Q: The target is an ACT domain-containing protein from Clostridia, with this sequence: MAIRQLSVFVENKKGSLHEITDVLAKAGLDLRSMCVADTQNFGIVRIITNDPDKAAKILTDEGHAANIREVAAFAVPDVPGGLAKALNLLETNGENIEYMYALVTSAEGKAYTVMRTDDTARTEALLAANGIEILVDANL

The starting minibinder is: MRLLAVLEDVVMKNGKVFEGYVLEDSKGTVYIVDADDDLKYSGTLDDATDETKEKVEKAVEEYYKEHQ

Here is the predicted structure of the unmutated complex.
């Protein structure tokens, strides 16, 4: 039930991000969210899209290194402290958060977060058991 | 970046062991990256043990034979 994130490895050079987004746009793919993680030598573009398998295939056919990873996606109240409460729950239960970013969506009073941990199913189960809404892939 | 190979049990000089992606940039620089996208480790051939460097160099050679 986990959301499937596309990860694309890119050079740290001018135009790399535009090249990736242009390929996906020409294929008619919808970008729901995007986050860039940078290293000393290269970057990773993390993308939530409506069809990650199509996106990955098109990018790899064009010579880009891309893969798909499971990530947790959940909603918190869009108020001060809303995210912090969820993070405290995860920390006190020993979850190791590898990265997180906002999911671009429009829902009144909710903020959606994408999060990578070492066990997505465990993370989602913990969040759901504590009344936190889990976002599934049905309408991304 | 071009993915040239996936190698099991990559061993780096700092003792890290992982399933590695062998990536190449447009300048021909080769990177060895933990296959997990959380960026736990990345490096170049100079950071790899001699054994891993030989595996990577062989994999690069095989890639370009297949894609002549």
């Amino acid at each position: 039930m986990a959301i499937r994130q596309l990860s694309v490895f890119v050079e740290n050079k001018k135009g790399s991000l535009h090249e990736i987004t242009d390929v996906l746009a020409k294929a008619g793919l919808d970008l729901r969210s995007m986050c860039v993680a940078d290293t000393q030598n290269f970057g990773i573009v993390r993308i939530i899209t409506n069809d990650p398998d199509k996106a990955a295939k098109i990018l790899t056919d064009e010579g880009h290194a891309a893969n798909i990873r499971e990530v947790a996606a959940f909603a918190v109240p869009d108020v001060p402290g809303g995210l912090a409460k969820a993070l405290n729950l995860l920390e006190t239960n020993g979850e190791n958060i590898e990265y997180m970013y906002a999911l671009v969506t429009s829902a009144e009073g909710k903020a959606y977060t994408v999060m990578r941990t070492d066990d997505t199913a465990r993370t989602e189960a913990l969040l759901a058991a504590n009344g936190i809404e889990i976002l599934v892939d049905a309408n991304l | 970046m071009r993915l040239l190979a996936v190698l099991e049990d990559v061993v780096m000089k700092n003792g890290k062991v992982f399933e590695g992606y062998v990536l190449e940039d447009s300048k021909g620089t080769v990177y060895i990256v933990d296959a997990d996208d959380d960026l736990k480790y990345s490096g170049t051939l100079d950071d790899a043990t001699d054994e891993t460097k030989e595996k990577v160099e062989k994999a690069v050679e095989e890639y370009y034979k297949e894609h002549q």

All structures and binding changes here are computed predictions, not laboratory measurements.

What happens in the binder with tryptophan in place of Tyr31 and isoleucine in place of Leu39?

A: Predicted binding is about the same, so neither swap is kept. Ile39 meets the target's Thr39, Phe42 and Ile44 just as leucine does. Trp31, on a strand, stays against target Asn41 but leaves Phe42.

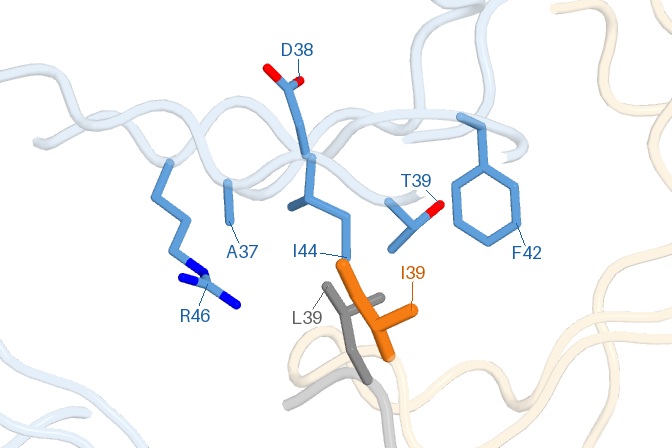
Isoleucine in place of Leu39 near target Thr39, Phe42 and Ile44, with the old side chain gray, the new orange and the target blue. In every panel, a dashed line is a polar contact in that particular model; some don't hold up in repeat predictions, and the text doesn't count them.

Q: What about tryptophan for Leu23, leucine for Val33 and leucine for Asp37?

A: Predicted affinity decreases sharply, and no reliable complex emerges. The original strand residues 23 and 33 rest on target Phe9, while loop residue Asp37 hydrogen-bonds to target Gln5, Ser7 and Tyr99. Larger side chains may crowd this surface.

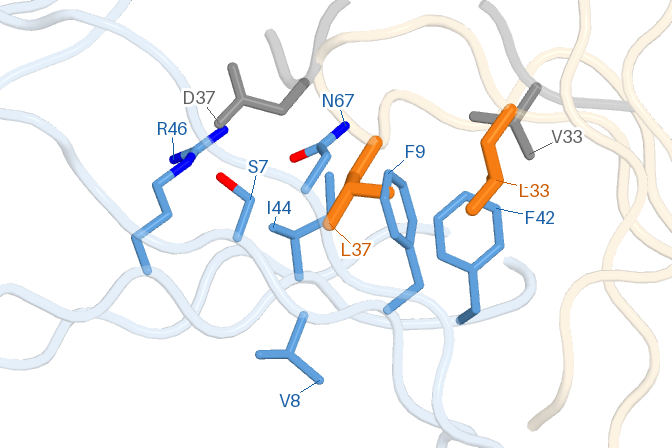
Leucines in place of Asp37 and Val33, overlaid on the earlier pose near target Ser7, Phe9 and Phe42.

Q: Glutamate in place of Ala35?

A: It is a poorer predicted binder, with an uncertain pose. This loop alanine bonds to target Arg69 through its backbone, and offering the arginine an opposite charge does not appear to help.

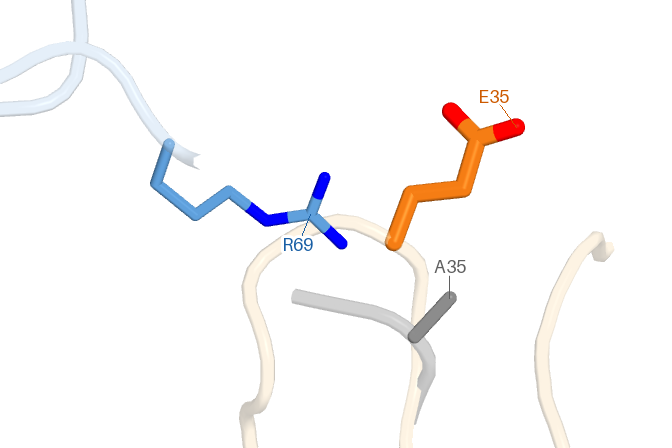
Glutamate in place of Ala35, overlaid on the earlier pose beside target Arg69.

Q: Tyrosine in place of Ser42?

A: Predicted binding is stronger, and this becomes the current lead. The loop serine touches only target Phe42, whereas tyrosine also reaches Thr39, probably covering more surface with its ring. Binder Leu39 adds contact with target Ala37.

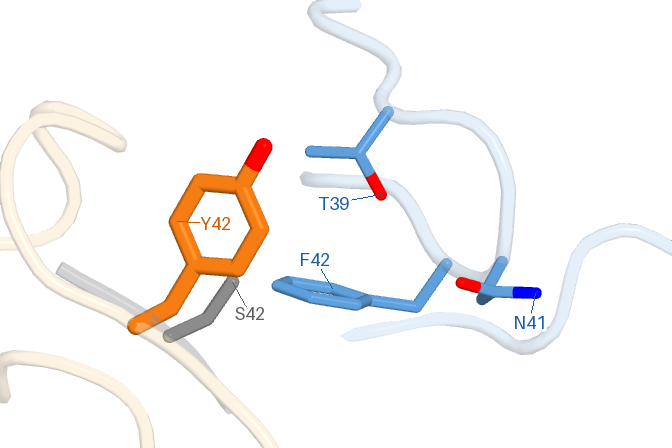
Tyrosine in place of Ser42, with target Thr39, Asn41 and Phe42.

Q: Glutamate for Asp38, with leucine for Lys40?

A: That brings a large predicted loss and no dependable pose. In the current lead's loop, Asp38 sits against target Glu98 and Lys40 grazes target Asn96. Lengthening an acid while removing a positive charge may worsen repulsion from Glu98.

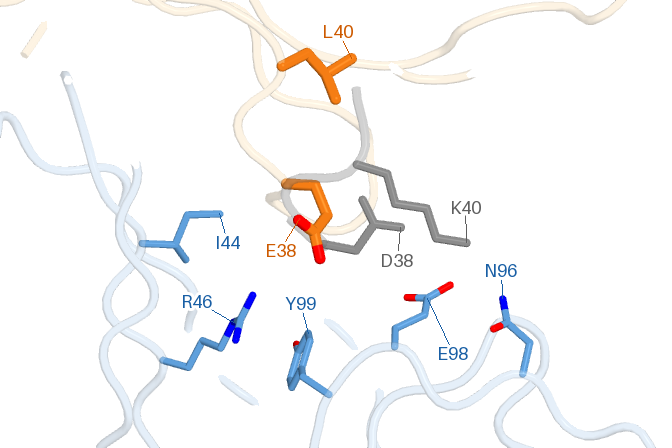
Glutamate for Asp38 and leucine for Lys40, overlaid on the earlier pose near target Asn96, Glu98 and Tyr99.

Q: Asparagine in place of Asp36?

A: Predicted affinity holds steady, and the current lead stays. This loop position gives up a salt bridge to target Arg116 but escapes repulsion from target Glu98, effects that may cancel.

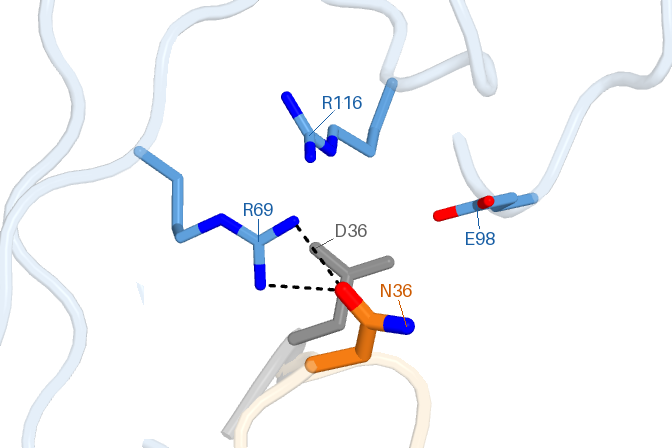
Asparagine in place of Asp36, with target Arg69, Glu98 and Arg116.

Q: How does a round with isoleucine for Leu23, valine for Ala35 and glutamine for Lys40 go?

A: Predicted binding is weaker. Ile23 adds contact with target Phe42, and Gln40 only brushes target Glu98. However, position 35 loses a backbone bond to target Asn67, and binder Asp37 lets go of target Gln5 and Ser7, suggesting a shifted loop.

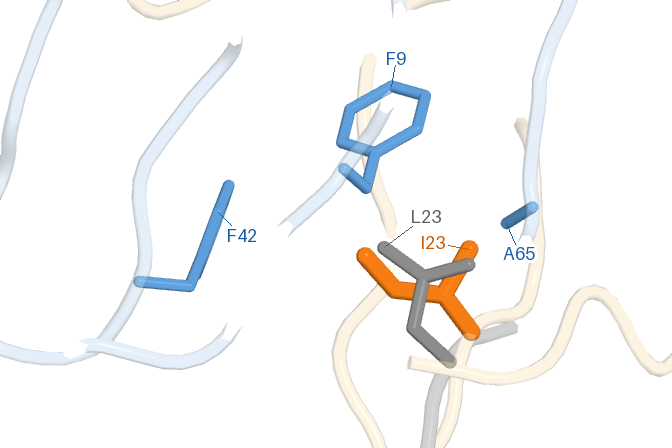
Isoleucine in place of Leu23, with target Phe9, Phe42 and Ala65.

Q: Serine in place of Ala35?

A: Predicted binding is essentially unchanged, so alanine stays. Serine preserves both backbone bonds, to target Asn67 and Arg69, perhaps because it is nearly as small.

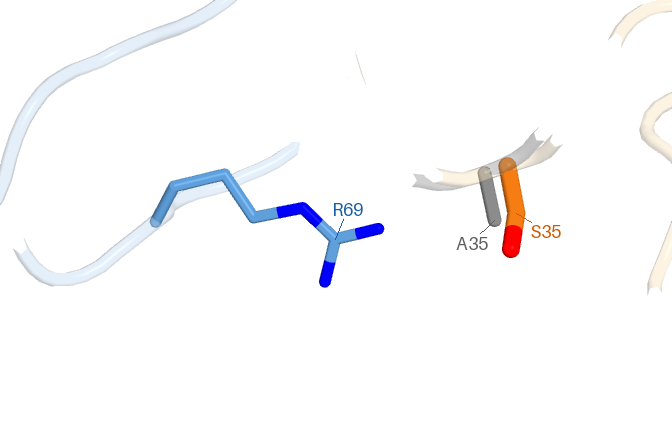
Serine in place of Ala35, beside target Arg69.

Q: Aspartate for Ala35 and tyrosine for Asp37?

A: Predicted affinity decreases. Asp35 gains a salt bridge to target Arg69 but drops the Asn67 bond. Tyr37 lies against target Glu98, abandoning the aspartate's contacts with Gln5, Ser7, Ile44, Arg46 and Tyr99. The ring may not fit that site.

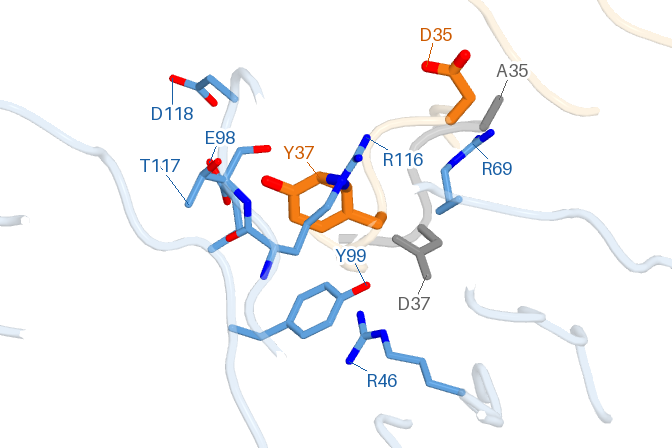
Tyrosine for Asp37 and aspartate for Ala35, with target Arg46, Arg69, Glu98 and Tyr99.

Q: Alanine for Asp37 and serine for Asp38?

A: The pair gives a predicted gain and becomes the current lead. Ala37 sheds the aspartate's side-chain bonds, but keeps the backbone bond to target Arg46 and nestles against Phe9 and Ile44. Ser38 removes a negative charge beside target Glu98, and binder Asp36 gains a salt bridge to target Arg69. Less repulsion and less buried charge could both contribute.

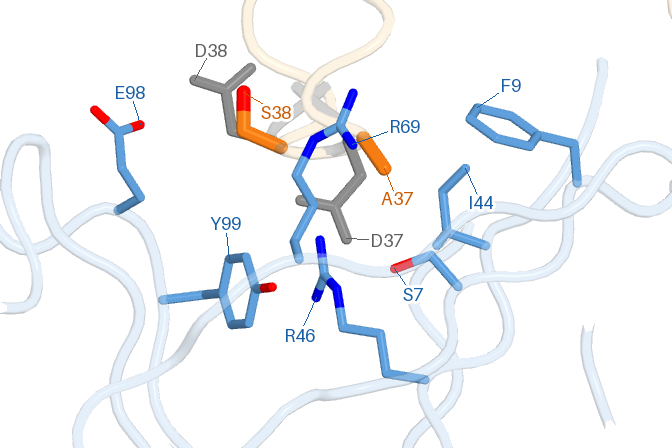
Alanine for Asp37 and serine for Asp38, with target Phe9, Ile44, Arg46 and Glu98.

Q: Isoleucine for Leu23, lysine for Ser26 and tryptophan for Ala35?

A: This is a much poorer predicted binder. Ile23 again reaches target Phe42, but loop residue Lys26 loses serine's side-chain bond to target Glu11 and brings a positive charge near Lys13. Trp35 leans on target Arg69 and loses the Asn67 bond. The blame cannot be separated.

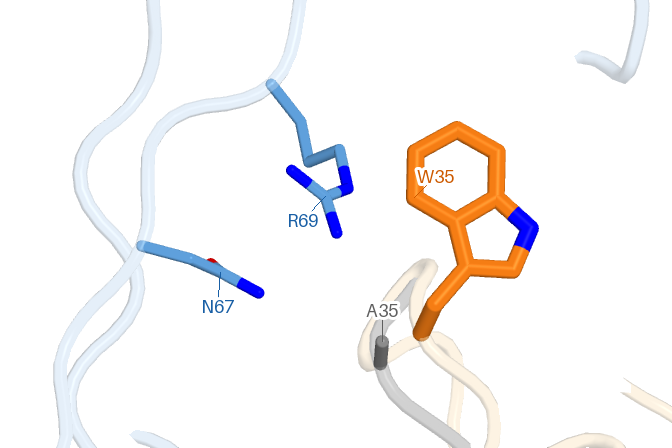
Tryptophan in place of Ala35, with target Asn67 and Arg69.

Q: Phenylalanine for Leu23, aspartate for Ser38 and isoleucine for Tyr42?

A: Predicted binding is far weaker, with no trustworthy pose. The swaps enlarge a residue lying on target Phe9, restore an acid near target Glu98 and remove the ring covering target Thr39 and Phe42. Any could contribute.

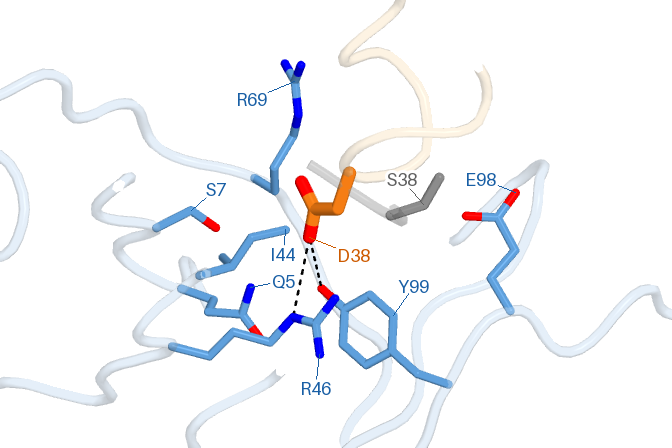
Aspartate in place of Ser38, with target Arg46, Glu98 and Tyr99.

Q: What does asparagine in place of Asp36 do in the current lead?

A: It makes no clear difference to predicted affinity and is not kept. Salt bridges to target Arg69 and Arg116 become hydrogen bonds, and the backbone bonds to target Tyr99. Binder Glu19 pairs with target Arg69, while binder Met1 and Ala35 each lose a backbone bond, apparently an even trade.

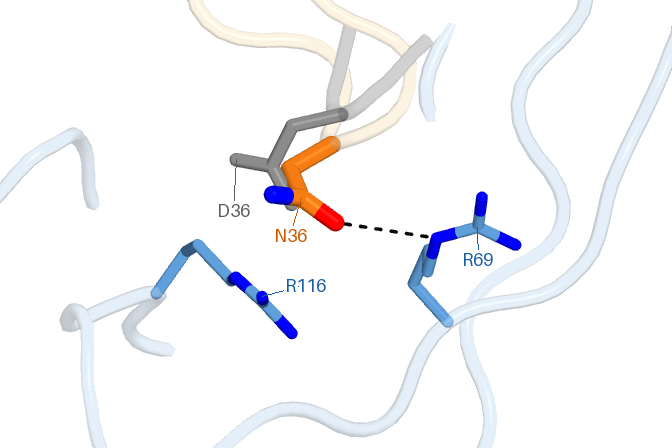
Asparagine in place of Asp36, with target Arg69 and Arg116.

Q: Glutamate for Ala37, phenylalanine for Leu39 and lysine for Tyr42?

A: The predicted loss is large. Glu37 forms a salt bridge with target Arg69, and Phe39 spreads onto target Phe9 and Gly43, but Lys42 loses target Phe42. Binder Ala35 also releases target Asn67. The added contacts may come at the cost of fit.

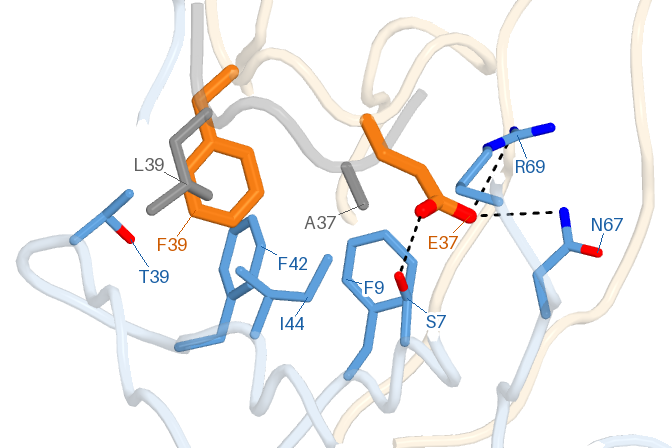
Phenylalanine for Leu39 and glutamate for Ala37, with target Phe9, Phe42, Ile44 and Arg69.

Q: Tyrosine for Asp36 and phenylalanine for Leu39?

A: Predicted affinity decreases steeply. Tyr36 rests on target Arg69, replacing both salt bridges without the hydrogen bonds asparagine can offer. Phe39 touches more of the target, including Asp38 and Gly43, but may be too bulky.

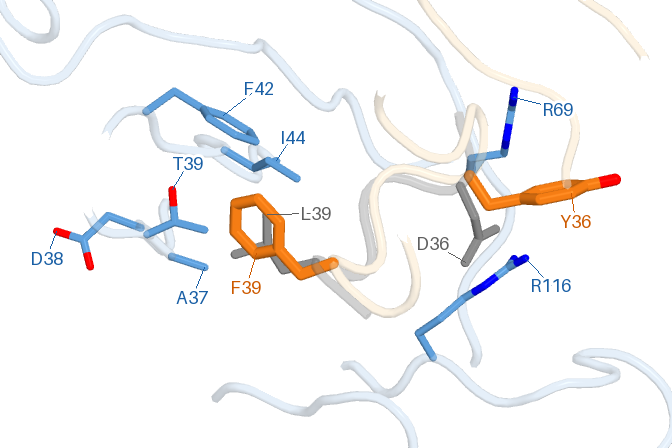
Phenylalanine for Leu39 and tyrosine for Asp36, with target Phe42, Ile44, Arg69 and Arg116.

Q: Lysine for Phe18, aspartate for Lys27 and asparagine for Asp36?

A: This is a better predicted binder, and all three swaps enter the current lead. Asn36 bonds to target Arg69, Arg116 and Tyr99 as it does when swapped alone, which gives no predicted gain. That points to the other two, both in loops, yet position 18 has no stable target contact before or after, and Asp27 merely skims target Glu11. The contacts leave the result unexplained.

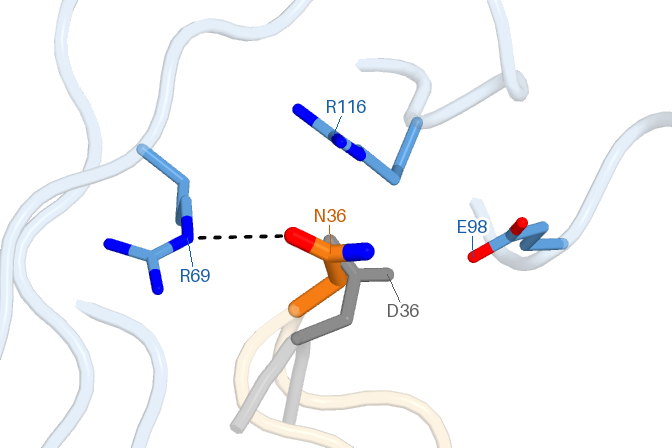
Asparagine in place of Asp36, with target Arg69, Glu98 and Arg116.

Q: Arginine in place of Lys40?

A: Predicted binding weakens. Lysine hardly meets target Asn96, while arginine hydrogen-bonds to it and to the backbone of target Ile97. These added bonds do not account for the result.

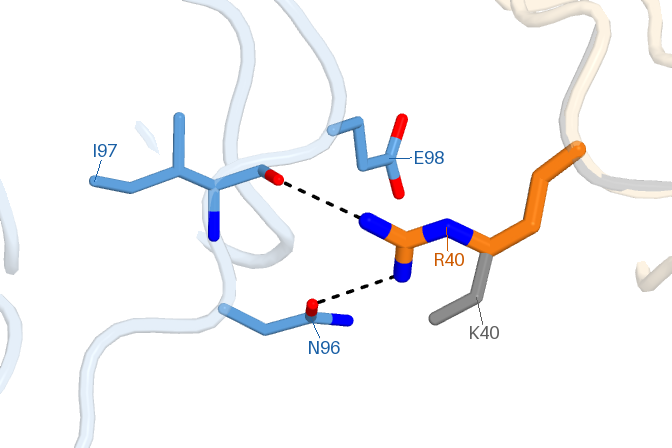
Arginine in place of Lys40, with target Asn96, Ile97 and Glu98.

Q: Glutamine for Leu3, tryptophan for Tyr21 and methionine for Leu39?

A: The round ends in a heavy predicted loss. Gln3 and Met39 keep the leucines' contacts. Trp21, on a strand, covers more surface but loses tyrosine's hydrogen bond to target Asn67, and binder Ser38 leaves target Tyr99. The lost bond is a plausible cause, though no swap is isolated.

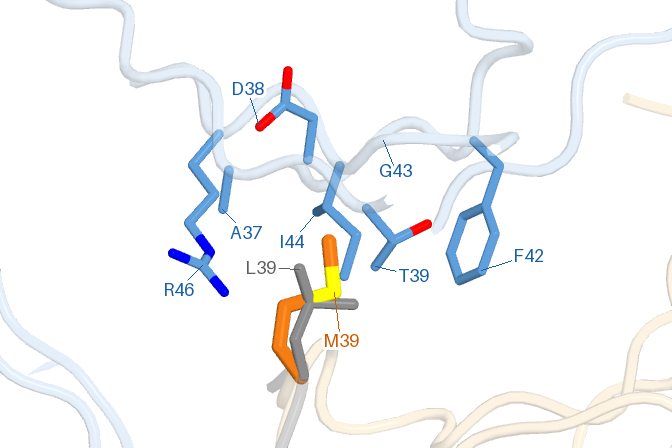
Methionine in place of Leu39, with target Ala37, Thr39, Phe42 and Ile44.

Q: Which design is best overall?

A: The one carrying Lys18, Asp27, Asn36, Ala37, Ser38 and Tyr42. Its predicted binding is far stronger than the starting design's, and its modelled interface is confident: MRLLAVLEDVVMKNGKVKEGYVLEDSDGTVYIVDANASLKYYGTLDDATDETKEKVEKAVEEYYKEHQ

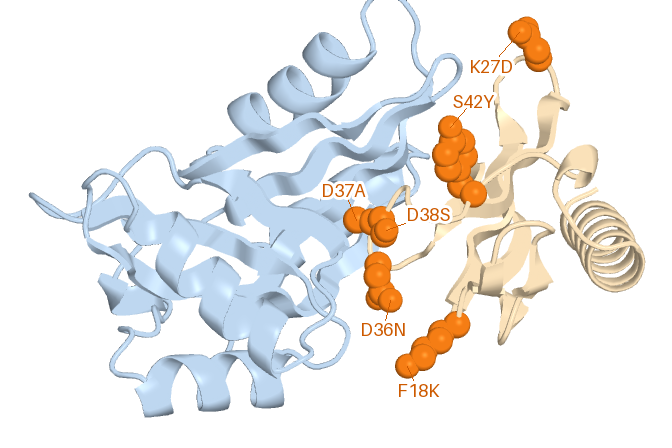
The final complex, with the target pale blue, the binder pale orange and side chains that differ from the start as orange spheres.

Q: What does this target want from a binder?

A: The predictions favor hydrophobic cover over target Phe9, Thr39, Phe42 and Ile44, supplied by binder Met1, Leu23, Tyr31, Val33, Leu39 and Tyr42. That last ring is the only swap to give a predicted gain alone. Binder Tyr21 and Ser26 add hydrogen bonds to target Asn67 and Glu11.

In the binder's loop, they favor alanine or serine at 35, aspartate or asparagine at 36 facing the target's arginines, and the small, uncharged pair Ala37 and Ser38. They disfavor glutamate at 35 and arginine at 40. Less certainly, since the evidence comes from combined swaps, they argue against an acid at 38 near target Glu98 and larger rings at 21, 23, 35 to 37 and 39, even when these add contacts.